A tyrosine on a helix, flanked by a small serine and a charged aspartate, marked the middle of this binding site. It belonged to 6,7-dimethyl-8-ribityllumazine synthase from Nitrososphaerota, an enzyme of riboflavin synthesis.

The target sequence: MKIAIVVAEFNQKITSRMYDVALETAKKLNLDVIHTSNVPGIFDMPLVIDKLLQRSDVDAVVTLGAVIKGQTKHDEVIAHSTARNIAKLSVKHQKPVSLGISGPGMQVRQAYARIRPVSENAVNAVFKVHNEIKEIEK

The starting antibody Fv: VH: QVQLVQSGAEVKKPGASVKVSCKASGYTFTAYDYNWMRQAPGQGLEWMGWIQTQNGKTTYADKFQGRVTFTLDTSISTAYMELSRLRSDDTAVYYCARQSIVRRSLDYWGQGTLVTVSS VL: DVVMTQSPLSLPVTLGQPASISCRSSQSLLNINGDAFVHWYLQKPGQSPQLLIYLDDERFSGVPDRFSGSGSGTDFTLKISRVEAEDVGVYYCMQTSQPPYTFGQGTKLEIK

The predicted pose of the binder on its target:
Amino acid sequence: MKIAIVVAEFNQKITSRMYDVALETAKKLNLDVIHTSNVPGIFDMPLVIDKLLQRSDVDAVVTLGAVIKGQTKHDEVIAHSTARNIAKLSVKHQKPVSLGISGPGMQVRQAYARIRPVSENAVNAVFKVHNEIKEIEK
Amino acid sequence: QVQLVQSGAEVKKPGASVKVSCKASGYTFTAYDYNWMRQAPGQGLEWMGWIQTQNGKTTYADKFQGRVTFTLDTSISTAYMELSRLRSDDTAVYYCARQSIVRRSLDYWGQGTLVTVSS
Amino acid sequence: DVVMTQSPLSLPVTLGQPASISCRSSQSLLNINGDAFVHWYLQKPGQSPQLLIYLDDERFSGVPDRFSGSGSGTDFTLKISRVEAEDVGVYYCMQTSQPPYTFGQGTKLEIK
Repeated sequence: MKIAIVVAEFNQKITSRMYDVALETAKKLNLDVIHTSNVPGIFDMPLVIDKLLQRSDVDAVVTLGAVIKGQTKHDEVIAHSTARNIAKLSVKHQKPVSLGISGPGMQVRQAYARIRPVSENAVNAVFKVHNEIKEIEK
Repeated sequence: QVQLVQSGAEVKKPGASVKVSCKASGYTFTAYDYNWMRQAPGQGLEWMGWIQTQNGKTTYADKFQGRVTFTLDTSISTAYMELSRLRSDDTAVYYCARQSIVRRSLDYWGQGTLVTVSS
Repeated sequence: DVVMTQSPLSLPVTLGQPASISCRSSQSLLNINGDAFVHWYLQKPGQSPQLLIYLDDERFSGVPDRFSGSGSGTDFTLKISRVEAEDVGVYYCMQTSQPPYTFGQGTKLEIK
């Protein structure tokens, strides 16, 4: 199973650690990470995800981001809008896209505490959904 | 455990070529990019260039352009640097390092390979 | 090309005392998120360089908390709160904002 990872540069000190956990988890599951894209913020993910999902060698996309309370006036709107667009892209391309985006509405301490569980769950999710789709298509 | 093990020291004559290997273990080789540096005796670190694992693209520092080639063998988790038309001022320790794609830092380095160029 | 200028180039320090190393870039290294692609390395005698600080002020895994980084878009500082014997070596700042990647000249830290 070949995956791409899309990482937000916004809150990069948090998201770079999320990326490390994602790589660790992918190795444990024997997943091939064949592409990593850096994007400025989570709002910039949908176009990149669409391009990656068009590739025949990409089975799934993992997103990694962090939305901390009070950093922008629109952080909750951006988080919900991005999640909706990601779900639409997943169905459009018939490939898993996981939401490794922590928040919205969290404090900085919570963002650091959530690095490991959010990142691990995002990688596990694409693995499990990929396998479930294969079972359905049998 | 993350490890990068380079090939052994080499002695070359001017005009020859050298190929240094950098074998990775303890992590997913293709999740990182690879940079090459050198350090002449008693001198600082000099960046030679990098190779991206996800697309095979290379970037070389201008002074090495036309003389250096980076390659990868992902089947054995190994990066290679070949420097041609060697001259005495190419005498240095050559390092490989893996680069975090997100942080862009060189987080683990090989032990270095001494290349001596003498007539 | 981005030039990285370190000072001092030689830094004798008494054990247990603080140390400070400066690095200045010829142009701003900030990204749009206010993070700088500046990293600090220590090369101990006879060893390869090891990463200490990445992204200006983040300690790499296993690096003691006596090491700290700070900076602006062009001026960066590595601090050691209490120098230990194992801290001896040459310190390099590095920018990876844009190719060609460049190092400072190095700062040799010695115990006096």

Every structure and outcome here was a computed prediction, with nothing measured at the bench. Binder residues are marked HC (heavy chain) or LC (light chain), and the rest belong to the target. Numbering is sequential along each chain rather than following an antibody scheme.

Initially, CDR-H3 lay against those central residues, Ser16, Tyr19 and Asp20, while the light chain reached from Glu9 to Arg17. Each variant was built on the best design so far, the parent sequence.

The first variant combined HC p.Tyr32Asp in CDR-H1 with LC p.Leu55Val in CDR-L2. As far as predicted binding went, the pair was detrimental. HC Tyr32 had rested against Leu23, whereas aspartate found no stable partner, and neighbouring HC Ala31 also let go. The shorter LC Val55 still grazed Gln12 and Lys13 but no longer Ser16.

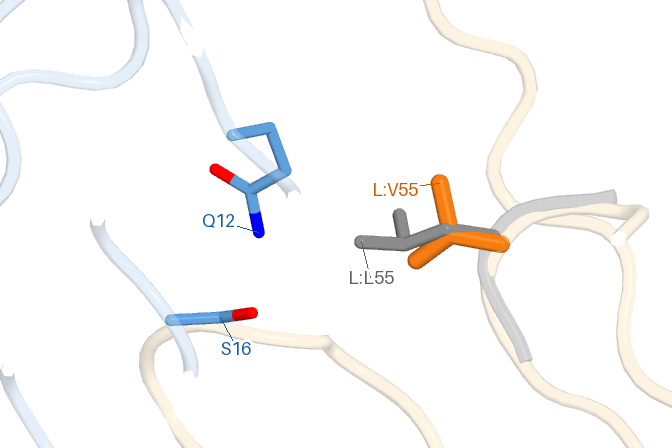
LC p.Leu55Val near Gln12 and Ser16, with the old side chain gray, the new one orange and target residues blue. These views use one predicted model apiece and draw its polar contacts as dashes; the text counts only contacts that most of the models share.

Bearing HC p.Arg103Ser in CDR-H3 and LC p.Leu55His, the binder was predicted to bind far less strongly. The arginine had formed a salt bridge with Asp20 and a hydrogen bond with Ser16. Serine lacks its reach and charge, a plausible cause, although the variant could not be placed reliably on the target.

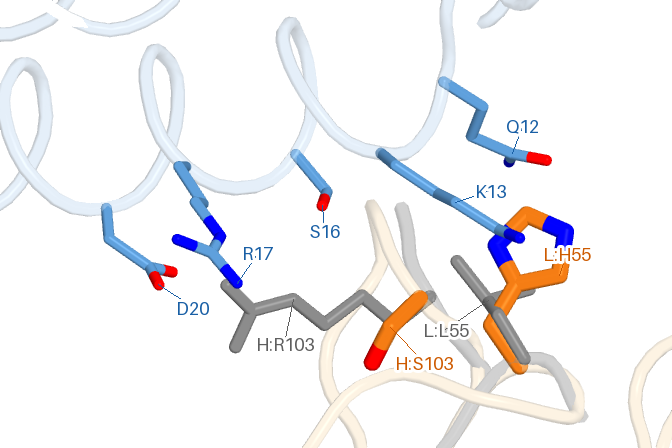
LC p.Leu55His and HC p.Arg103Ser overlaid on the parent's pose, near Gln12, Lys13, Ser16, Arg17 and Asp20.

The HC p.Ala31Gly and HC p.Arg103Tyr mutations hurt predicted binding badly. Glycine removed the methyl group beside Leu23, and tyrosine offered Asp20 bulk without positive charge. No trustworthy pose emerged to show the new contacts.

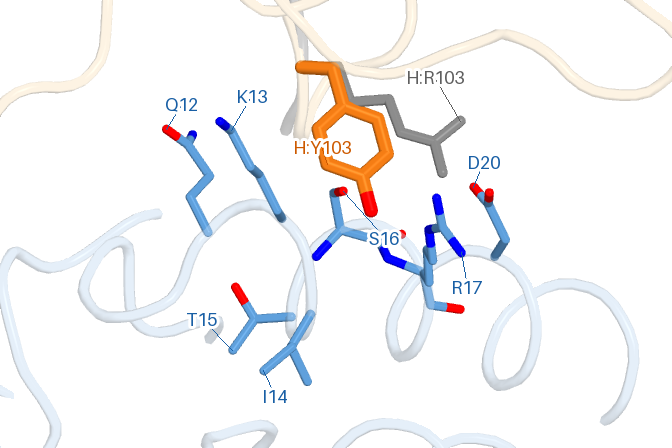
HC p.Arg103Tyr overlaid on the parent's pose, near Gln12 through Arg17 and Asp20.

With HC p.Val102Phe and HC p.Arg103Gln, the binder was expected to bind much less readily. Valine had nestled among Val7, Ser16 and Tyr19, where a phenyl ring may have been too large, and glutamine could not replace the salt bridge. The binding arrangement was too uncertain to check either idea.

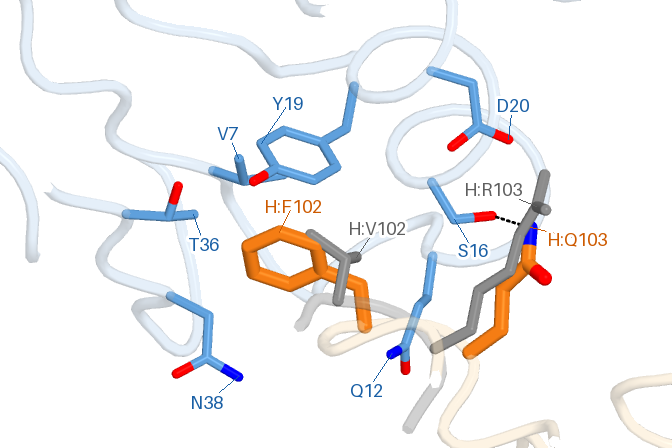
HC p.Val102Phe and HC p.Arg103Gln, with Val7, Ser16, Tyr19 and Asp20.

For modelled binding, pairing HC p.Val102Leu with LC p.Glu58Asn in CDR-L2 was detrimental. Leucine kept Val7 and Ser16 but traded Tyr19 for Asn38 and lost the backbone hydrogen bond to Gln12. LC Asn58 still touched Lys13 but, being uncharged, gave up the salt bridge with Arg17. Either loss could have mattered.

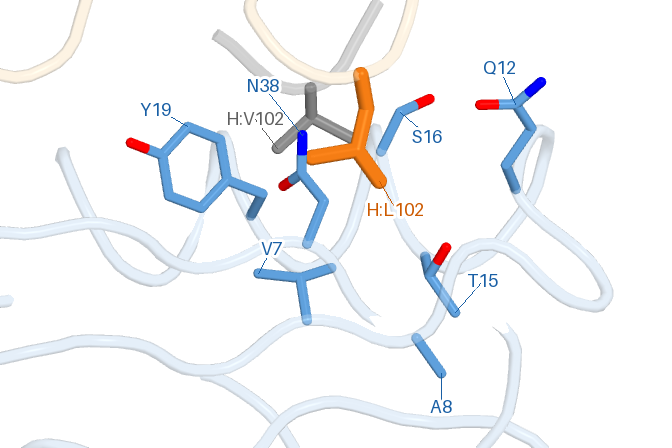
HC p.Val102Leu among Val7, Gln12, Ser16, Tyr19 and Asn38.

Carrying HC p.Val102Ile and, in CDR-L1, LC p.Asn33Leu, the binder had about the same predicted strength. Isoleucine, branched near the backbone like valine, preserved valine's contacts and added packing against Gln12. LC Leu33 stayed against Glu9 and Phe10 without asparagine's hydrogen bond to the Glu9 backbone. The parent sequence was retained.

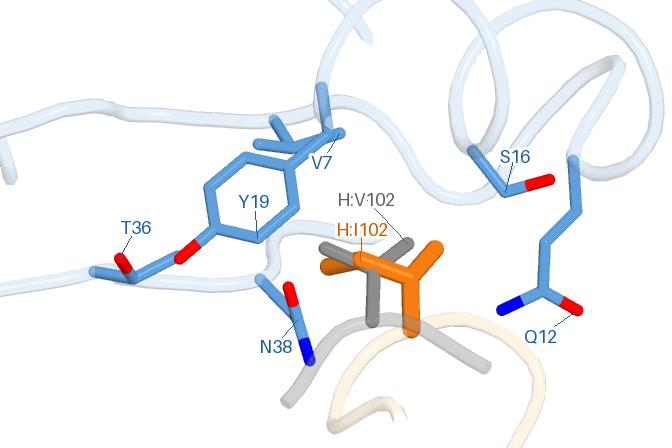
HC p.Val102Ile among Val7, Gln12, Ser16 and Tyr19.

The CDR-L1 mutations LC p.Asn33Ile and LC p.Phe37Leu sharply hurt predicted binding, leaving no dependable pose. LC Phe37 had leaned on Gln12. Since a hydrophobic residue had just been tolerated at LC 33, losing the ring seemed the likelier cause, though isoleucine's different shape may have contributed.

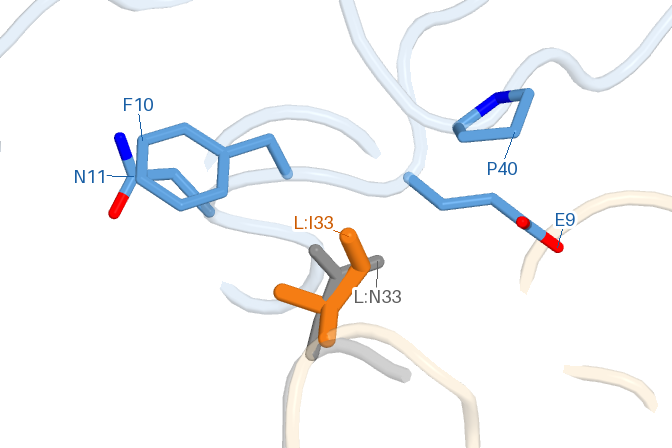
LC p.Asn33Ile beside Glu9, Phe10, Asn11 and Pro40.

Given HC p.Tyr32Ala and HC p.Ile101Leu, the binder was expected to bind much as before. Like isoleucine, HC Leu101 in CDR-H3 touched Thr36 and hydrogen-bonded through its backbone to Asn38. HC Ala32 lost Leu23, and HC Arg103 lost its hydrogen bond to Ser16, suggesting that neither contact was essential. The mutations were not kept.

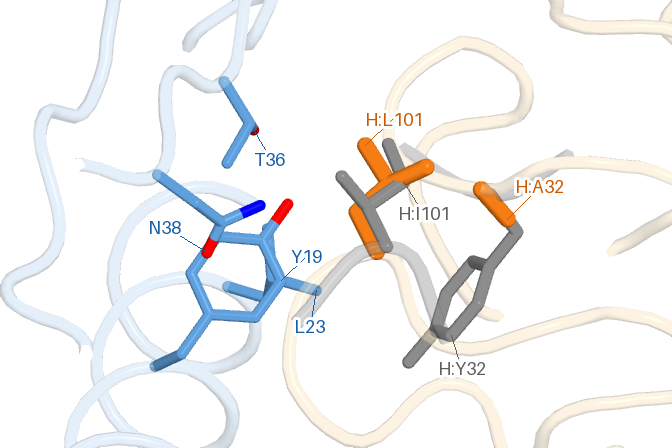
HC p.Ile101Leu and HC p.Tyr32Ala, with Tyr19, Leu23, Thr36 and Asn38.

In terms of computed binding, LC p.Asn33Asp with LC p.Val38Leu was detrimental. Aspartate kept Phe10 but moved its hydrogen bonding from the backbone of Glu9 to those of Asn11 and Gln12, while LC Asp35 gained a salt bridge with Lys13. LC 38 had no lasting target contact before or after. HC Arg103 again lost its Ser16 hydrogen bond, but the contacts did not clearly explain the decline.

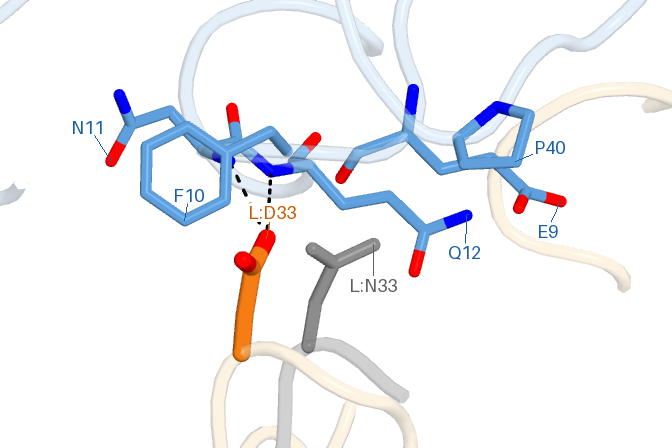
LC p.Asn33Asp beside Glu9, Phe10, Asn11 and Gln12.

Bearing HC p.Gly26Tyr and HC p.Tyr32Val in CDR-H1, the binder was predicted to bind less strongly. HC Tyr26 only brushed Lys27, as glycine had. HC Val32 lost Leu23, but so had alanine in a neutral variant, so the cause remained unclear.

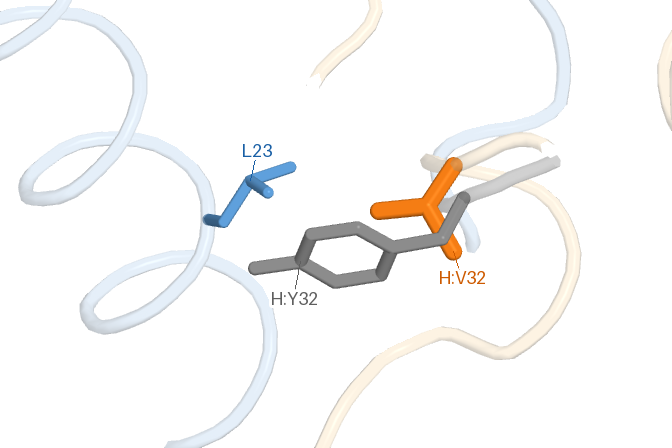
HC p.Tyr32Val next to Leu23.

Combining HC p.Val102Ile with HC p.Arg103Leu hurt modelled binding severely, and no convincing pose formed. The same isoleucine had been tolerated earlier, which pointed to the arginine's removal. Leucine could offer Asp20 neither charge nor a hydrogen bond.

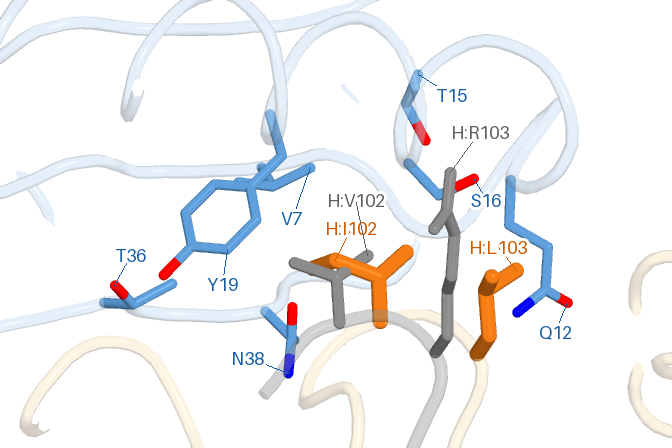
HC p.Val102Ile and HC p.Arg103Leu, with Val7, Gln12, Ser16 and Tyr19.

With HC p.Ser100His in CDR-H3 and LC p.Phe37Tyr, the binder was expected to bind more readily. Where serine had made no consistent contact, histidine reached Ser16 and Tyr19 and hydrogen-bonded to Asp20. LC Tyr37 kept a ring against Gln12 and added a hydrogen bond, although HC Val102 and LC Asn31 lost theirs to that residue. Either polar ring may have helped, and both entered the parent sequence.

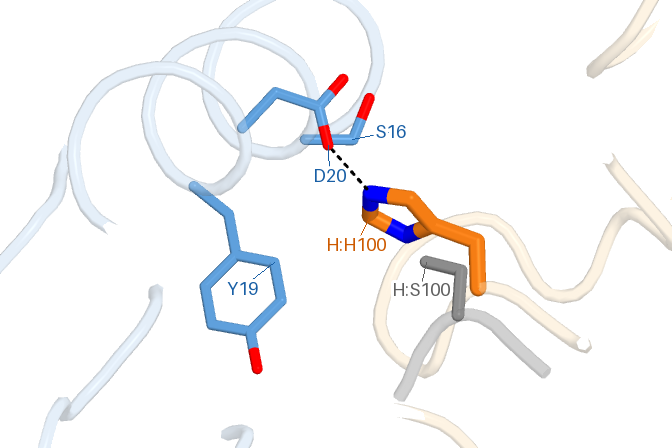
HC p.Ser100His beside Ser16, Tyr19 and Asp20.

For predicted binding, HC p.Gln54Asn in CDR-H2 with LC p.Asn33Gln was beneficial. The shorter HC Asn54 stopped packing against Thr36 but kept His35 and the hydrogen bond to the Thr36 backbone. The longer LC Gln33 held Phe10 and bonded to the Asn11 backbone, while HC Thr30 gained a bond to the Val33 backbone. Better-placed polar groups may explain the gain, and both mutations were carried forward.

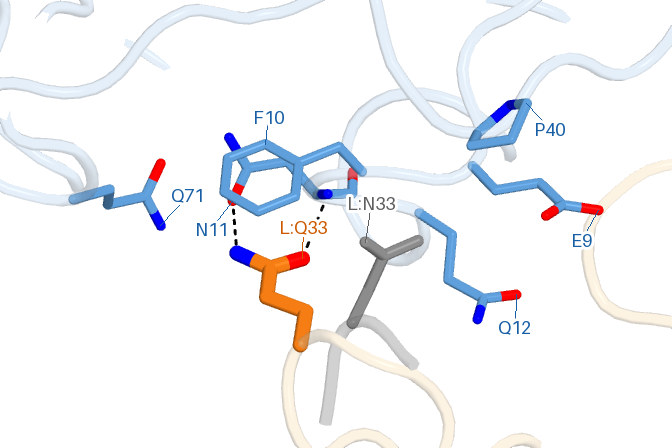
LC p.Asn33Gln beside Glu9, Phe10, Asn11 and Gln12.

Carrying HC p.Thr28Ile and HC p.Ala31Gly in CDR-H1, the binder was predicted to bind more strongly. Threonine had only skimmed Val33, whereas isoleucine settled among Leu23, Ala26, Lys27 and Val33, probably covering a largely hydrophobic patch. HC Gly31 gave up Leu23 but retained the backbone hydrogen bond to Tyr19. Both mutations were kept.

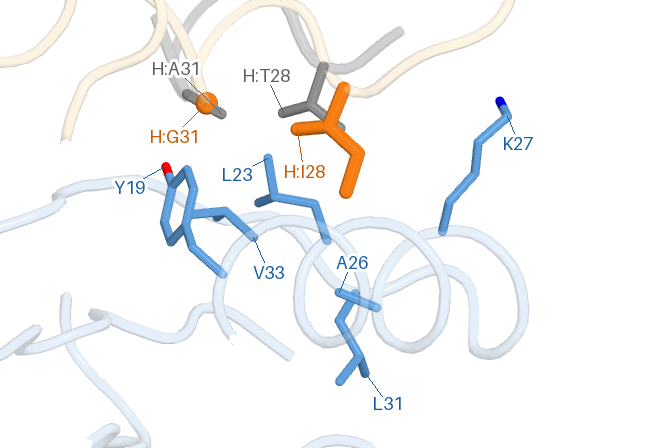
HC p.Thr28Ile and HC p.Ala31Gly, with Tyr19, Leu23, Ala26, Lys27 and Val33.

That variant was the best overall, with a confidently modelled interface and far better predicted binding than the start. It carried p.Thr28Ile, p.Ala31Gly, p.Gln54Asn and p.Ser100His on HC, and p.Asn33Gln and p.Phe37Tyr on LC.

The final sequence: VH: QVQLVQSGAEVKKPGASVKVSCKASGYIFTGYDYNWMRQAPGQGLEWMGWIQTNNGKTTYADKFQGRVTFTLDTSISTAYMELSRLRSDDTAVYYCARQHIVRRSLDYWGQGTLVTVSS VL: DVVMTQSPLSLPVTLGQPASISCRSSQSLLNIQGDAYVHWYLQKPGQSPQLLIYLDDERFSGVPDRFSGSGSGTDFTLKISRVEAEDVGVYYCMQTSQPPYTFGQGTKLEIK

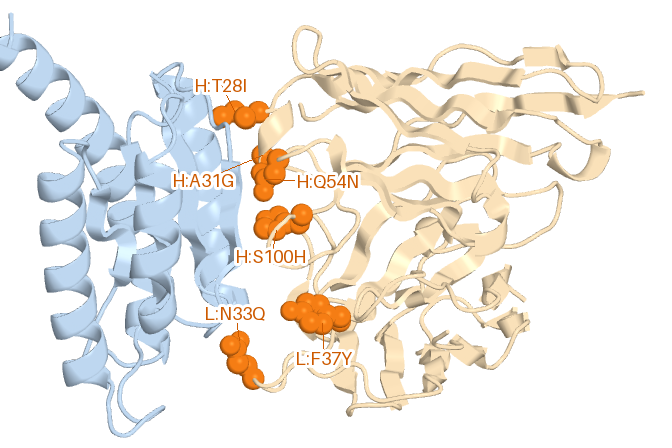
The whole final complex, with the target pale blue, the binder pale orange and side chains that differ from the start as orange spheres.

Mutations always came in pairs, so the preferences at single positions are inferences. The predictions favored a CDR-H3 anchored on the central helix: histidine at HC 100, isoleucine or leucine at HC 101, valine or isoleucine at HC 102, and arginine at HC 103 facing Asp20. Around that core, they favored a hydrophobic side chain at HC 28, a tiny one at HC 31, amides at HC 54 and LC 33, tyrosine at LC 37 against Gln12, and retained acids at LC 57 and 58 opposite Lys13 and Arg17. They argued against leucine or phenylalanine at HC 102, losing the ring at LC 37 and, above all, replacing HC Arg103.